Client: What surface of the target does the binder cover?

Consultant: It covers one face of a long helix near the N-terminus of a C-type lectin domain-containing protein from Mastacembelus armatus, along with a neighbouring patch of helix, strand and loop. Structures and outcomes here are all computed, so every verdict on binding is a prediction.

Client: The binder is a 68-residue minibinder with three helices.

The target sequence is: RRSAAELSTIKANLTERLQDKKSCPAGWTMFRCSCYLLSTQAGSWDKGRQDCRDREAELVTIDSYEEQVFVSALNKKDTWLGLNDIETEGTWKWADGTALTVKYWIMNQPDNGNGDPQYGEEDCGHLYHATKADGNWNDLRCNSILQWICEKMA

The starting binder is: MKNKLTKEQNELLDKYFYIMVYKIEEQKMTLYEFYIWIKEMLAEEGKGSDSNIRFMMLAYYELSEILQ

This is the structural model for those sequences.
Amino acid sequence: RRSAAELSTIKANLTERLQDKKSCPAGWTMFRCSCYLLSTQAGSWDKGRQDCRDREAELVTIDSYEEQVFVSALNKKDTWLGLNDIETEGTWKWADGTALTVKYWIMNQPDNGNGDPQYGEEDCGHLYHATKADGNWNDLRCNSILQWICEKMA
Amino acid sequence: MKNKLTKEQNELLDKYFYIMVYKIEEQKMTLYEFYIWIKEMLAEEGKGSDSNIRFMMLAYYELSEILQ
Repeated sequence: RRSAAELSTIKANLTERLQDKKSCPAGWTMFRCSCYLLSTQAGSWDKGRQDCRDREAELVTIDSYEEQVFVSALNKKDTWLGLNDIETEGTWKWADGTALTVKYWIMNQPDNGNGDPQYGEEDCGHLYHATKADGNWNDLRCNSILQWICEKMA
Repeated sequence: MKNKLTKEQNELLDKYFYIMVYKIEEQKMTLYEFYIWIKEMLAEEGKGSDSNIRFMMLAYYELSEILQ
């Protein structure tokens, strides 16, 4: 059990951490070492990636549970992540080319268009707003129209 | 360069600090469960802005790091 003096020290430490956070540009939200921006416009996955790159950022990459929860809390609509299998169908990776280290797919996803040849071209991953953060990734054709989230180092 | 906390942010920390310690150490509340809980609490107080919710989520995460 923690003493009052110990709790006071912990609170001071917490306050210091919150005050020492690096700044993000106006309109961006900070979490840990990154800045995040939810787009005000919608478009294809490629449009979102280009918008993020024009801002010296990339489509958001998720590498931890806490990031997954935070990013899921940024939006109230479906949004593109950096997830895609564009280079090799069925092999999912992030827009920066790295492999997935965590997975938060909706049950039975990704389904690659349920085997429909029309859906077998390119698939991209997005947050589905109506499910819990522990399983809310879904796949769609990359030319679908959604908002997106950009991420860059703080 | 330090970003001073606003008066409202300090008031929220003061109100919720001990509660957060309890939720982390005793209840083992995850960040997602805390997000749902704090959103309800802030709404009841008329302080449920997205900015306040995100601030409290960050505070809970950082406190969890301090407490292990």

The first trial is p.Leu58Gln + p.Tyr61Gln. In the binder's third helix, Leu58 rests on target Leu18, and Tyr61 on target Phe31, Arg32 and Glu66. What happens?

Consultant: Predicted binding is weaker than for the starting design, which remains the incumbent. Both glutamines keep those partners, but polar amides probably suit the target's leucine and phenylalanine less well.

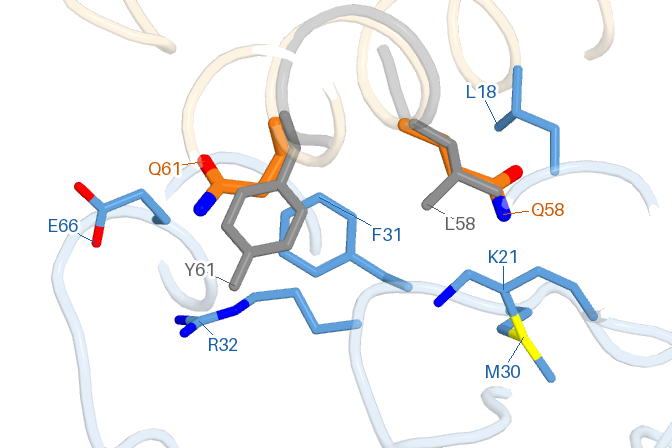
The p.Leu58Gln + p.Tyr61Gln substitutions near target Leu18, Phe31, Arg32 and Glu66, with old side chains gray, new ones orange and target residues blue. Here and below, any dashes link polar atoms that lie close in one sampled model; the description keeps to bonds found in a majority of the models.

Client: What about p.Thr30Val + p.Glu65Gln? Binder loop residue Thr30 hydrogen-bonds to target Tyr65, and Glu65 grazes target Arg17.

Consultant: The pair is predicted to impair binding. Valine has no hydroxyl for that bond, and glutamine no charge to attract the arginine. Either loss could matter.

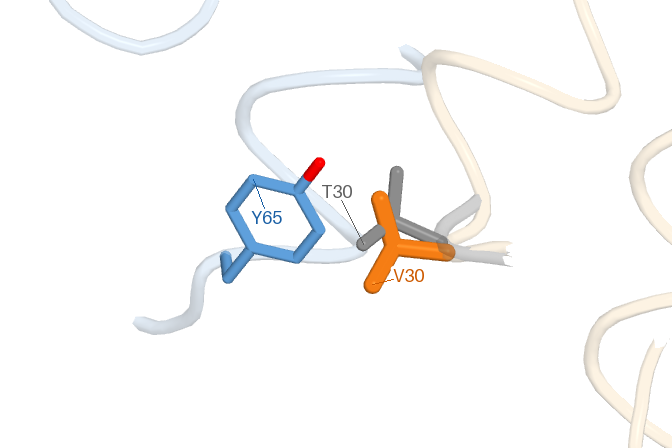
The p.Thr30Val substitution beside target Tyr65.

Client: And p.Lys23Ala + p.Gln27Glu + p.Thr30Asn? Only Thr30 has a steady target partner, Tyr65.

Consultant: These are predicted to be tolerated, with no real change, so the incumbent stays. Asn30 lies against that tyrosine while the other two remain off the interface. The threonine's hydrogen bond appears dispensable.

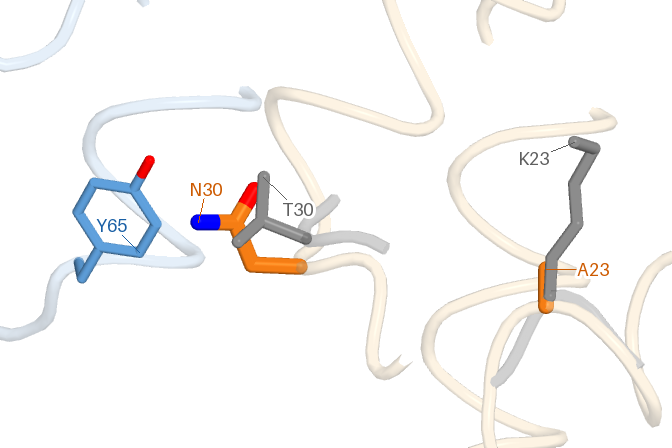
The p.Lys23Ala and p.Thr30Asn substitutions, with target Tyr65.

Client: How does p.Leu58Phe + p.Tyr61Asp fare? The old residues meet target Leu18 and the Phe31, Arg32 and Glu66 cluster, respectively.

Consultant: It comes out ahead in the prediction and becomes the incumbent. Phe58 spans target Leu18, Lys21, Met30, Phe31 and Arg32. Asp61 forms a salt bridge with Arg32, though it sits near the like-charged target Glu66. Broader burial, the charge pair or both may explain the gain.

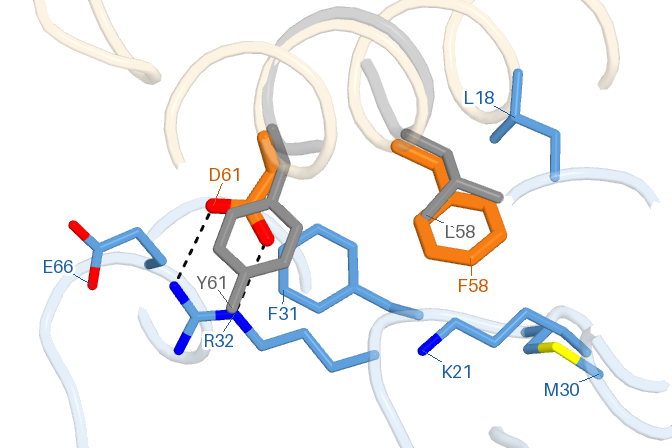
The p.Leu58Phe + p.Tyr61Asp substitutions among target Leu18, Lys21, Met30, Phe31, Arg32 and Glu66.

Client: Consider p.Asp14Thr + p.Phe17Tyr + p.Asp50Trp. Binder Asp14 and Asp50 form salt bridges with target Lys11 and Lys76, while Phe17, in the first helix, nestles among target Leu7, Ile10, Lys11 and Leu14.

Consultant: This is predicted to be severely damaging. Thr14 hydrogen-bonds to Lys11, Tyr17 adds bonds to the target backbone, and Trp50 leans on target Leu74 and Lys76. Those contacts apparently cannot offset losing two salt bridges and placing a hydroxyl in a greasy patch.

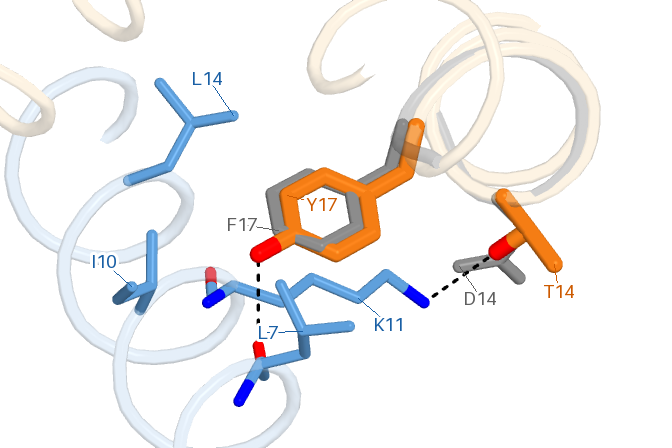
The p.Asp14Thr and p.Phe17Tyr substitutions against target Leu7, Ile10, Lys11 and Leu14.

Client: What of p.Leu31Arg + p.Glu62Gln + p.Leu63Phe? Leu31, in the binder's second helix, contacts target Phe31, Glu66 and Val69. Glu62 pairs with target Arg17 and Lys21, and Leu63 touches target Leu14.

Consultant: Predicted binding is far weaker, and the binder cannot be placed reliably. A charge in a hydrophobic spot, a neutralized acid and added bulk are all plausible causes.

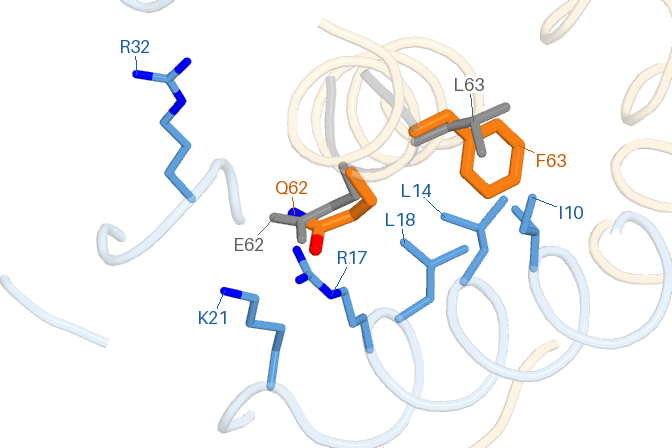
The p.Glu62Gln and p.Leu63Phe substitutions overlaid on the incumbent's pose, near target Leu14, Arg17 and Lys21.

Client: And p.Leu31Ala + p.Tyr32Ile + p.Phe58Ala? Binder Leu31 and Phe58 both reach target Phe31, among other residues, and Tyr32 covers target Val69 and Ala133.

Consultant: They are predicted to destabilize the complex greatly. The alanines hardly reach the target, and Ile32 keeps only Val69. Shrinking three side chains probably leaves the interface poorly filled.

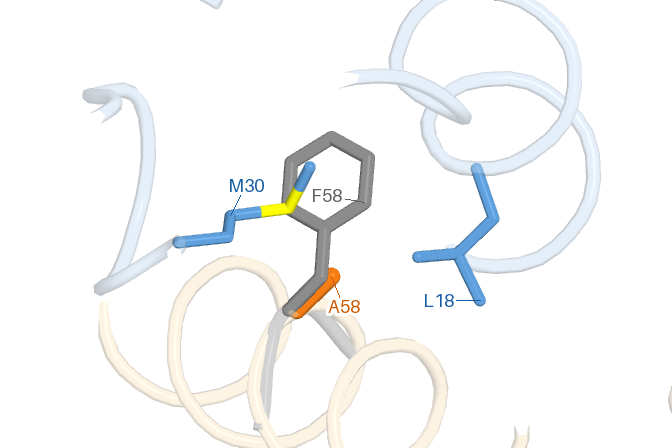
The p.Phe58Ala substitution near target Leu18 and Met30, with the old binder overlaid on the new pose.

Client: What about p.Leu31Glu + p.Arg54Lys? Leu31 sits by target Phe31, Glu66 and Val69. Binder Arg54 lies across target Thr29, Phe70 and Leu74, hydrogen-bonding to Thr29 and the Leu74 backbone.

Consultant: That falls far behind in the prediction. The binder shifts, and neither new residue holds a steady contact. Glutamate likely suits neither the hydrophobic neighbours nor target Glu66, and lysine lacks arginine's flat end.

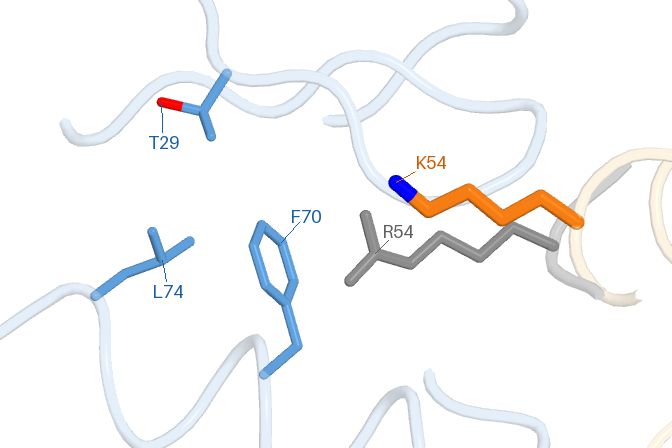
The p.Arg54Lys substitution, with target Thr29, Phe70 and Leu74.

Client: How about p.Asp50Trp + p.Glu62Asp? These binder acids pair with target Lys76 and with target Arg17 and Lys21, respectively.

Consultant: The combination is predicted to impair binding sharply. Trp50 just brushes target Ala73, and Asp62 touches Arg17 but forms neither salt bridge. Aspartate may be too short, although the lost Lys76 pairing could also be responsible.

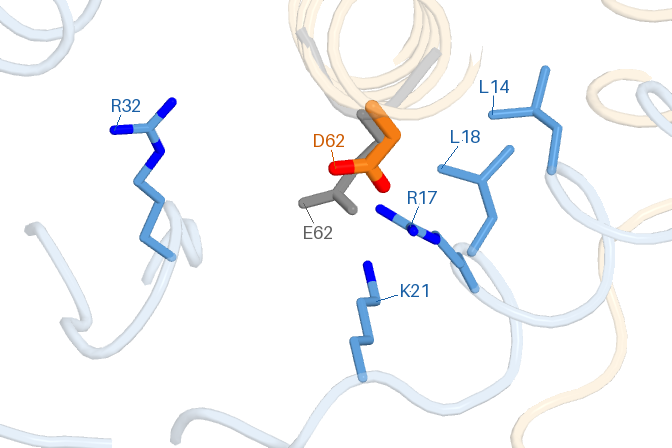
The p.Glu62Asp substitution near target Arg17 and Lys21.

Client: Take p.Leu5Lys + p.Phe17Ser + p.Glu62Leu. Binder Leu5 lies on target Leu18 and Gln19, Phe17 covers the patch from target Leu7 to Leu14, and Glu62 has its two salt bridges.

Consultant: Predicted binding is much weaker, and the pose moves. Lys5 loses contact, Ser17 scarcely reaches the target, and Leu62 meets target Leu18 instead. The grip on the long helix probably loosens at three points.

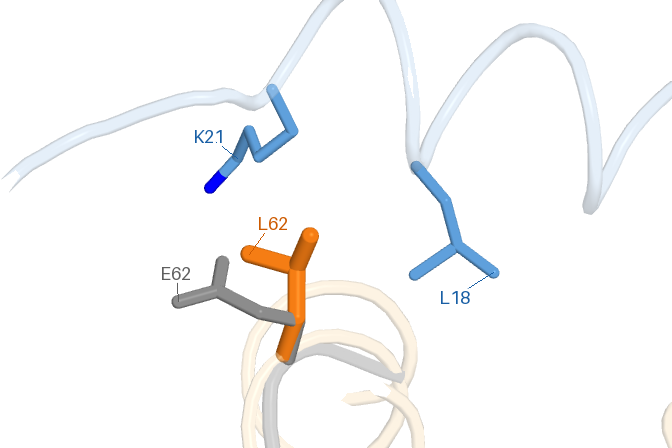
The p.Glu62Leu substitution near target Leu18 and Lys21, with the old binder overlaid on the new pose.

Client: And p.Asp61Gly + p.Leu63Trp? Asp61 pairs with target Arg32, and Leu63 rests on target Leu14.

Consultant: This is predicted to be damaging. Gly61 gives up the salt bridge and may weaken its helix. Trp63 adds target Leu18 and a hydrogen bond to the Leu14 backbone, but the binder's first helix loses contacts, perhaps displaced by the bulk.

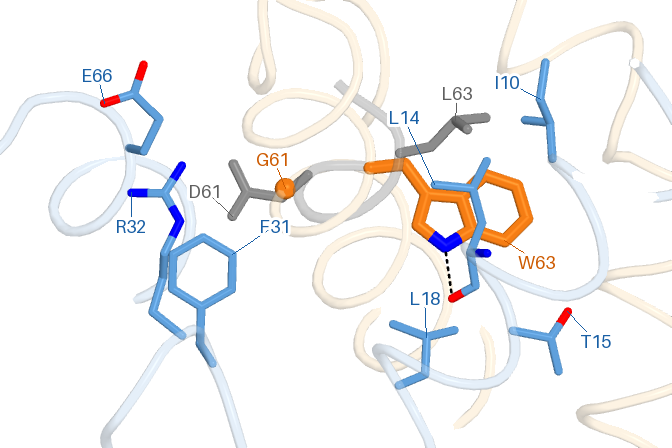
The p.Asp61Gly + p.Leu63Trp substitutions near target Leu14, Leu18 and Arg32.

Client: What does p.Thr30Asn + p.Arg54Phe do? Thr30 touches target Tyr65, and Arg54 lies over target Thr29, Phe70 and Leu74, making hydrogen bonds there.

Consultant: It is predicted to improve binding, and both substitutions are carried forward. Phe54 covers the same residues plus target Ala73, while Asn30 only skims Tyr65. A ring plausibly suits this largely nonpolar patch. Asn30 appeared in a neutral trial, which points toward Phe54 without isolating it.

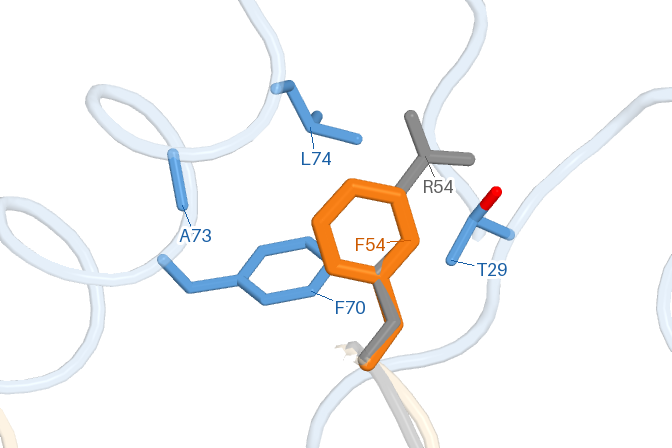
The p.Arg54Phe substitution against target Thr29, Phe70, Ala73 and Leu74.

Client: What about p.Tyr35Gln + p.Leu63Gln + p.Leu67Tyr? The old residues contact target Ala73, Leu14 and Ile10, in that order.

Consultant: They are predicted to be highly damaging, and no dependable pose emerges. All three put different polar groups against nonpolar partners, which may be the cause.

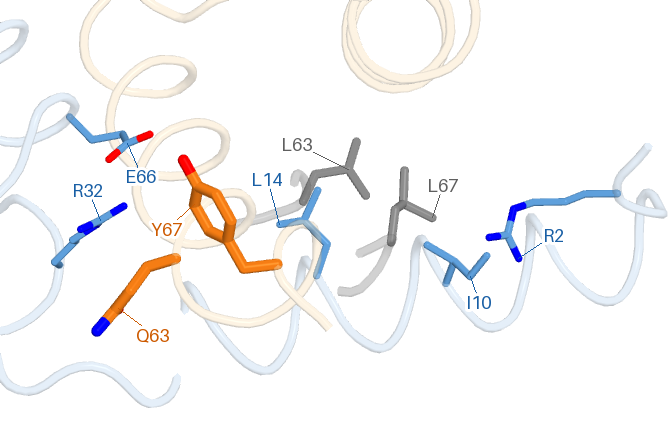
The p.Leu63Gln and p.Leu67Tyr substitutions overlaid on the incumbent's pose, near target Ile10 and Leu14.

Client: And p.Leu31Val + p.Ala59Pro? Leu31 meets target Phe31, Glu66 and Val69, and Ala59 lightly touches target Leu14 and Leu18.

Consultant: The variant comes out far behind in the prediction, without a trustworthy placement. Proline probably disrupts the binder's third helix, so the shorter valine cannot be judged separately.

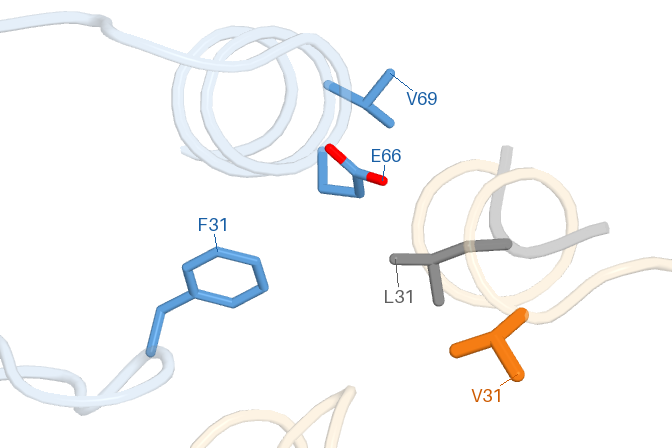
The p.Leu31Val substitution, with target Phe31, Glu66 and Val69.

Client: How does p.Phe54Tyr + p.Met57Gln compare? Both old residues touch target Phe70 and Ala73, with Phe54 also on Thr29 and Leu74, and Met57 on Val69.

Consultant: It is predicted to destabilize the complex substantially. Tyr54 keeps the same partners, but Gln57 makes only glancing contact. The patch seems to disfavor added polarity, whether from the amide, the hydroxyl or both.

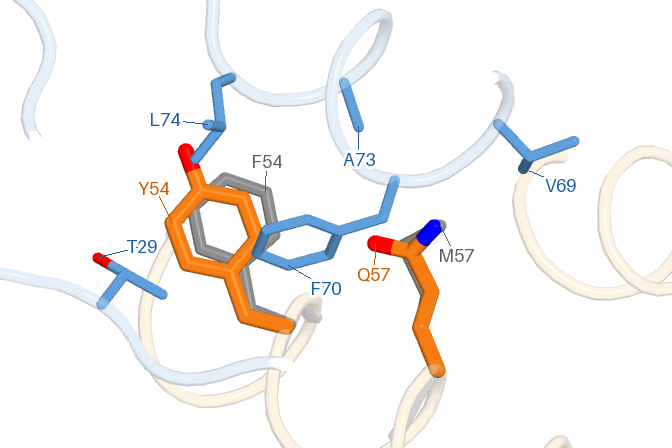
The p.Phe54Tyr + p.Met57Gln substitutions near target Thr29, Val69, Phe70, Ala73 and Leu74.

Client: What of p.Lys2Ser + p.Glu8Lys + p.Phe58Leu? Binder Lys2 pairs with target Asp20, Glu8 has no steady partner, and Phe58 spans target Leu18, Lys21, Met30, Phe31 and Arg32.

Consultant: The set is predicted to be advantageous and becomes the incumbent. Ser2 touches target Gln19, Lys8 stays clear, and Leu58 keeps target Leu18, Lys21 and Phe31. Binder Leu5 also settles onto Leu18. The contacts do not clearly explain the gain, but position 58 seems not to need a ring.

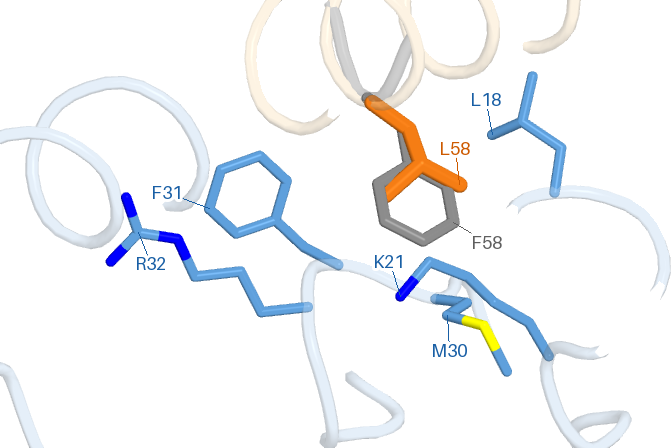
The p.Phe58Leu substitution near target Leu18, Lys21, Met30, Phe31 and Arg32.

Client: And p.Tyr18Glu + p.Phe54Arg? Binder Tyr18 rests on target Leu7, and Phe54 on target Thr29, Phe70, Ala73 and Leu74.

Consultant: Predicted binding is weaker. Glu18 still touches Leu7, while Arg54 misses Ala73. Both swap a ring for a charge against hydrophobic surface, which probably costs burial.

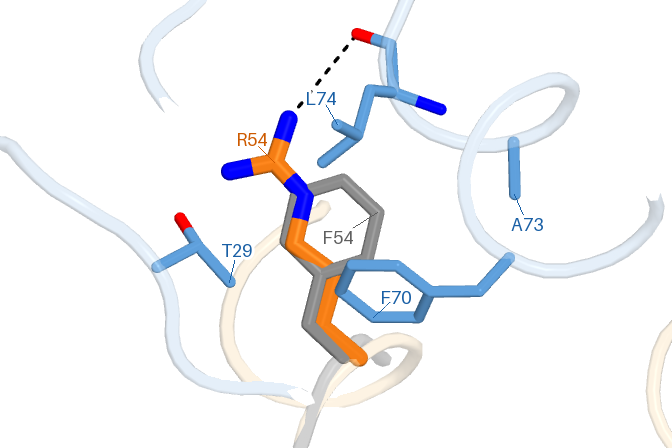
The p.Phe54Arg substitution near target Thr29, Phe70, Ala73 and Leu74.

Client: What about p.Leu5Lys + p.Asn30Ser + p.Tyr35Arg? Leu5 lies on target Leu18 and Gln19, Asn30 skims target Tyr65, and Tyr35 covers target Ala73.

Consultant: They are predicted to impair binding. Ser30 and Arg35 keep those partners, but Lys5 loses contact, and binder Asn3 loses its hydrogen bonds to the backbone of target Gln19 and Lys21. Leu5 may anchor that loop.

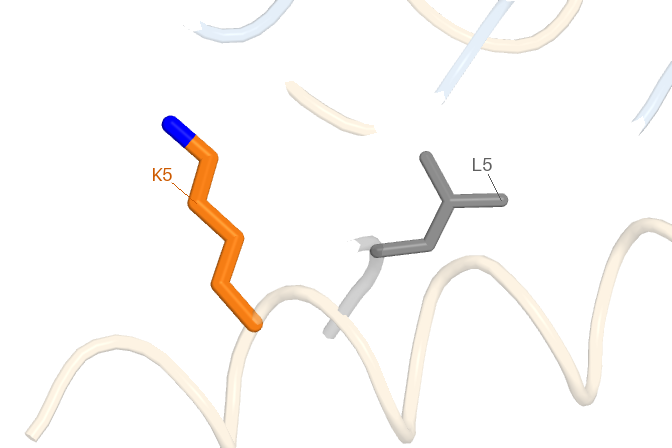
The p.Leu5Lys substitution, with the old binder overlaid on the new pose and no target residue close enough to draw.

Client: Which design is best overall?

Consultant: The one carrying p.Lys2Ser + p.Glu8Lys + p.Thr30Asn + p.Arg54Phe + p.Tyr61Asp, with position 58 back to leucine. Its predicted binding is far stronger than the starting design's, and its interface is modelled confidently.

Its sequence is: MSNKLTKKQNELLDKYFYIMVYKIEEQKMNLYEFYIWIKEMLAEEGKGSDSNIFFMMLAYDELSEILQ

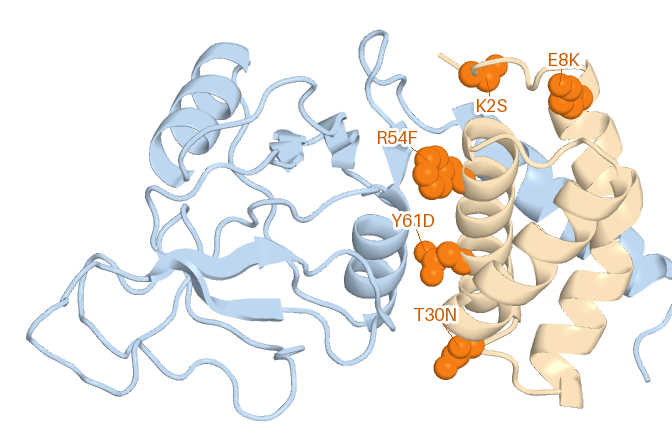
The final complex, with the target pale blue, the binder pale orange and side chains that differ from the start as orange spheres.

Client: So what does this target want from a binder?

Consultant: The predictions favor hydrophobic cover on two surfaces, though every trial combines substitutions, so individual roles are inferred. Binder Leu5, Phe17, Tyr18, Leu63 and Leu67 line the target's long helix. Binder Leu31, Tyr32, Tyr35, Phe54 and Met57 cover the patch around target Val69, Phe70 and Ala73, and leucine or phenylalanine at binder position 58 links the two surfaces.

They also favor acids facing the target's basic residues: binder Asp14 for Lys11, Asp50 for Lys76, Asp61 for Arg32, and a full-length Glu62 for Arg17 and Lys21. They disfavor removing those acids, replacing the hydrophobic residues with small, polar or charged ones, adding bulk at binder position 63, and putting proline in the third helix.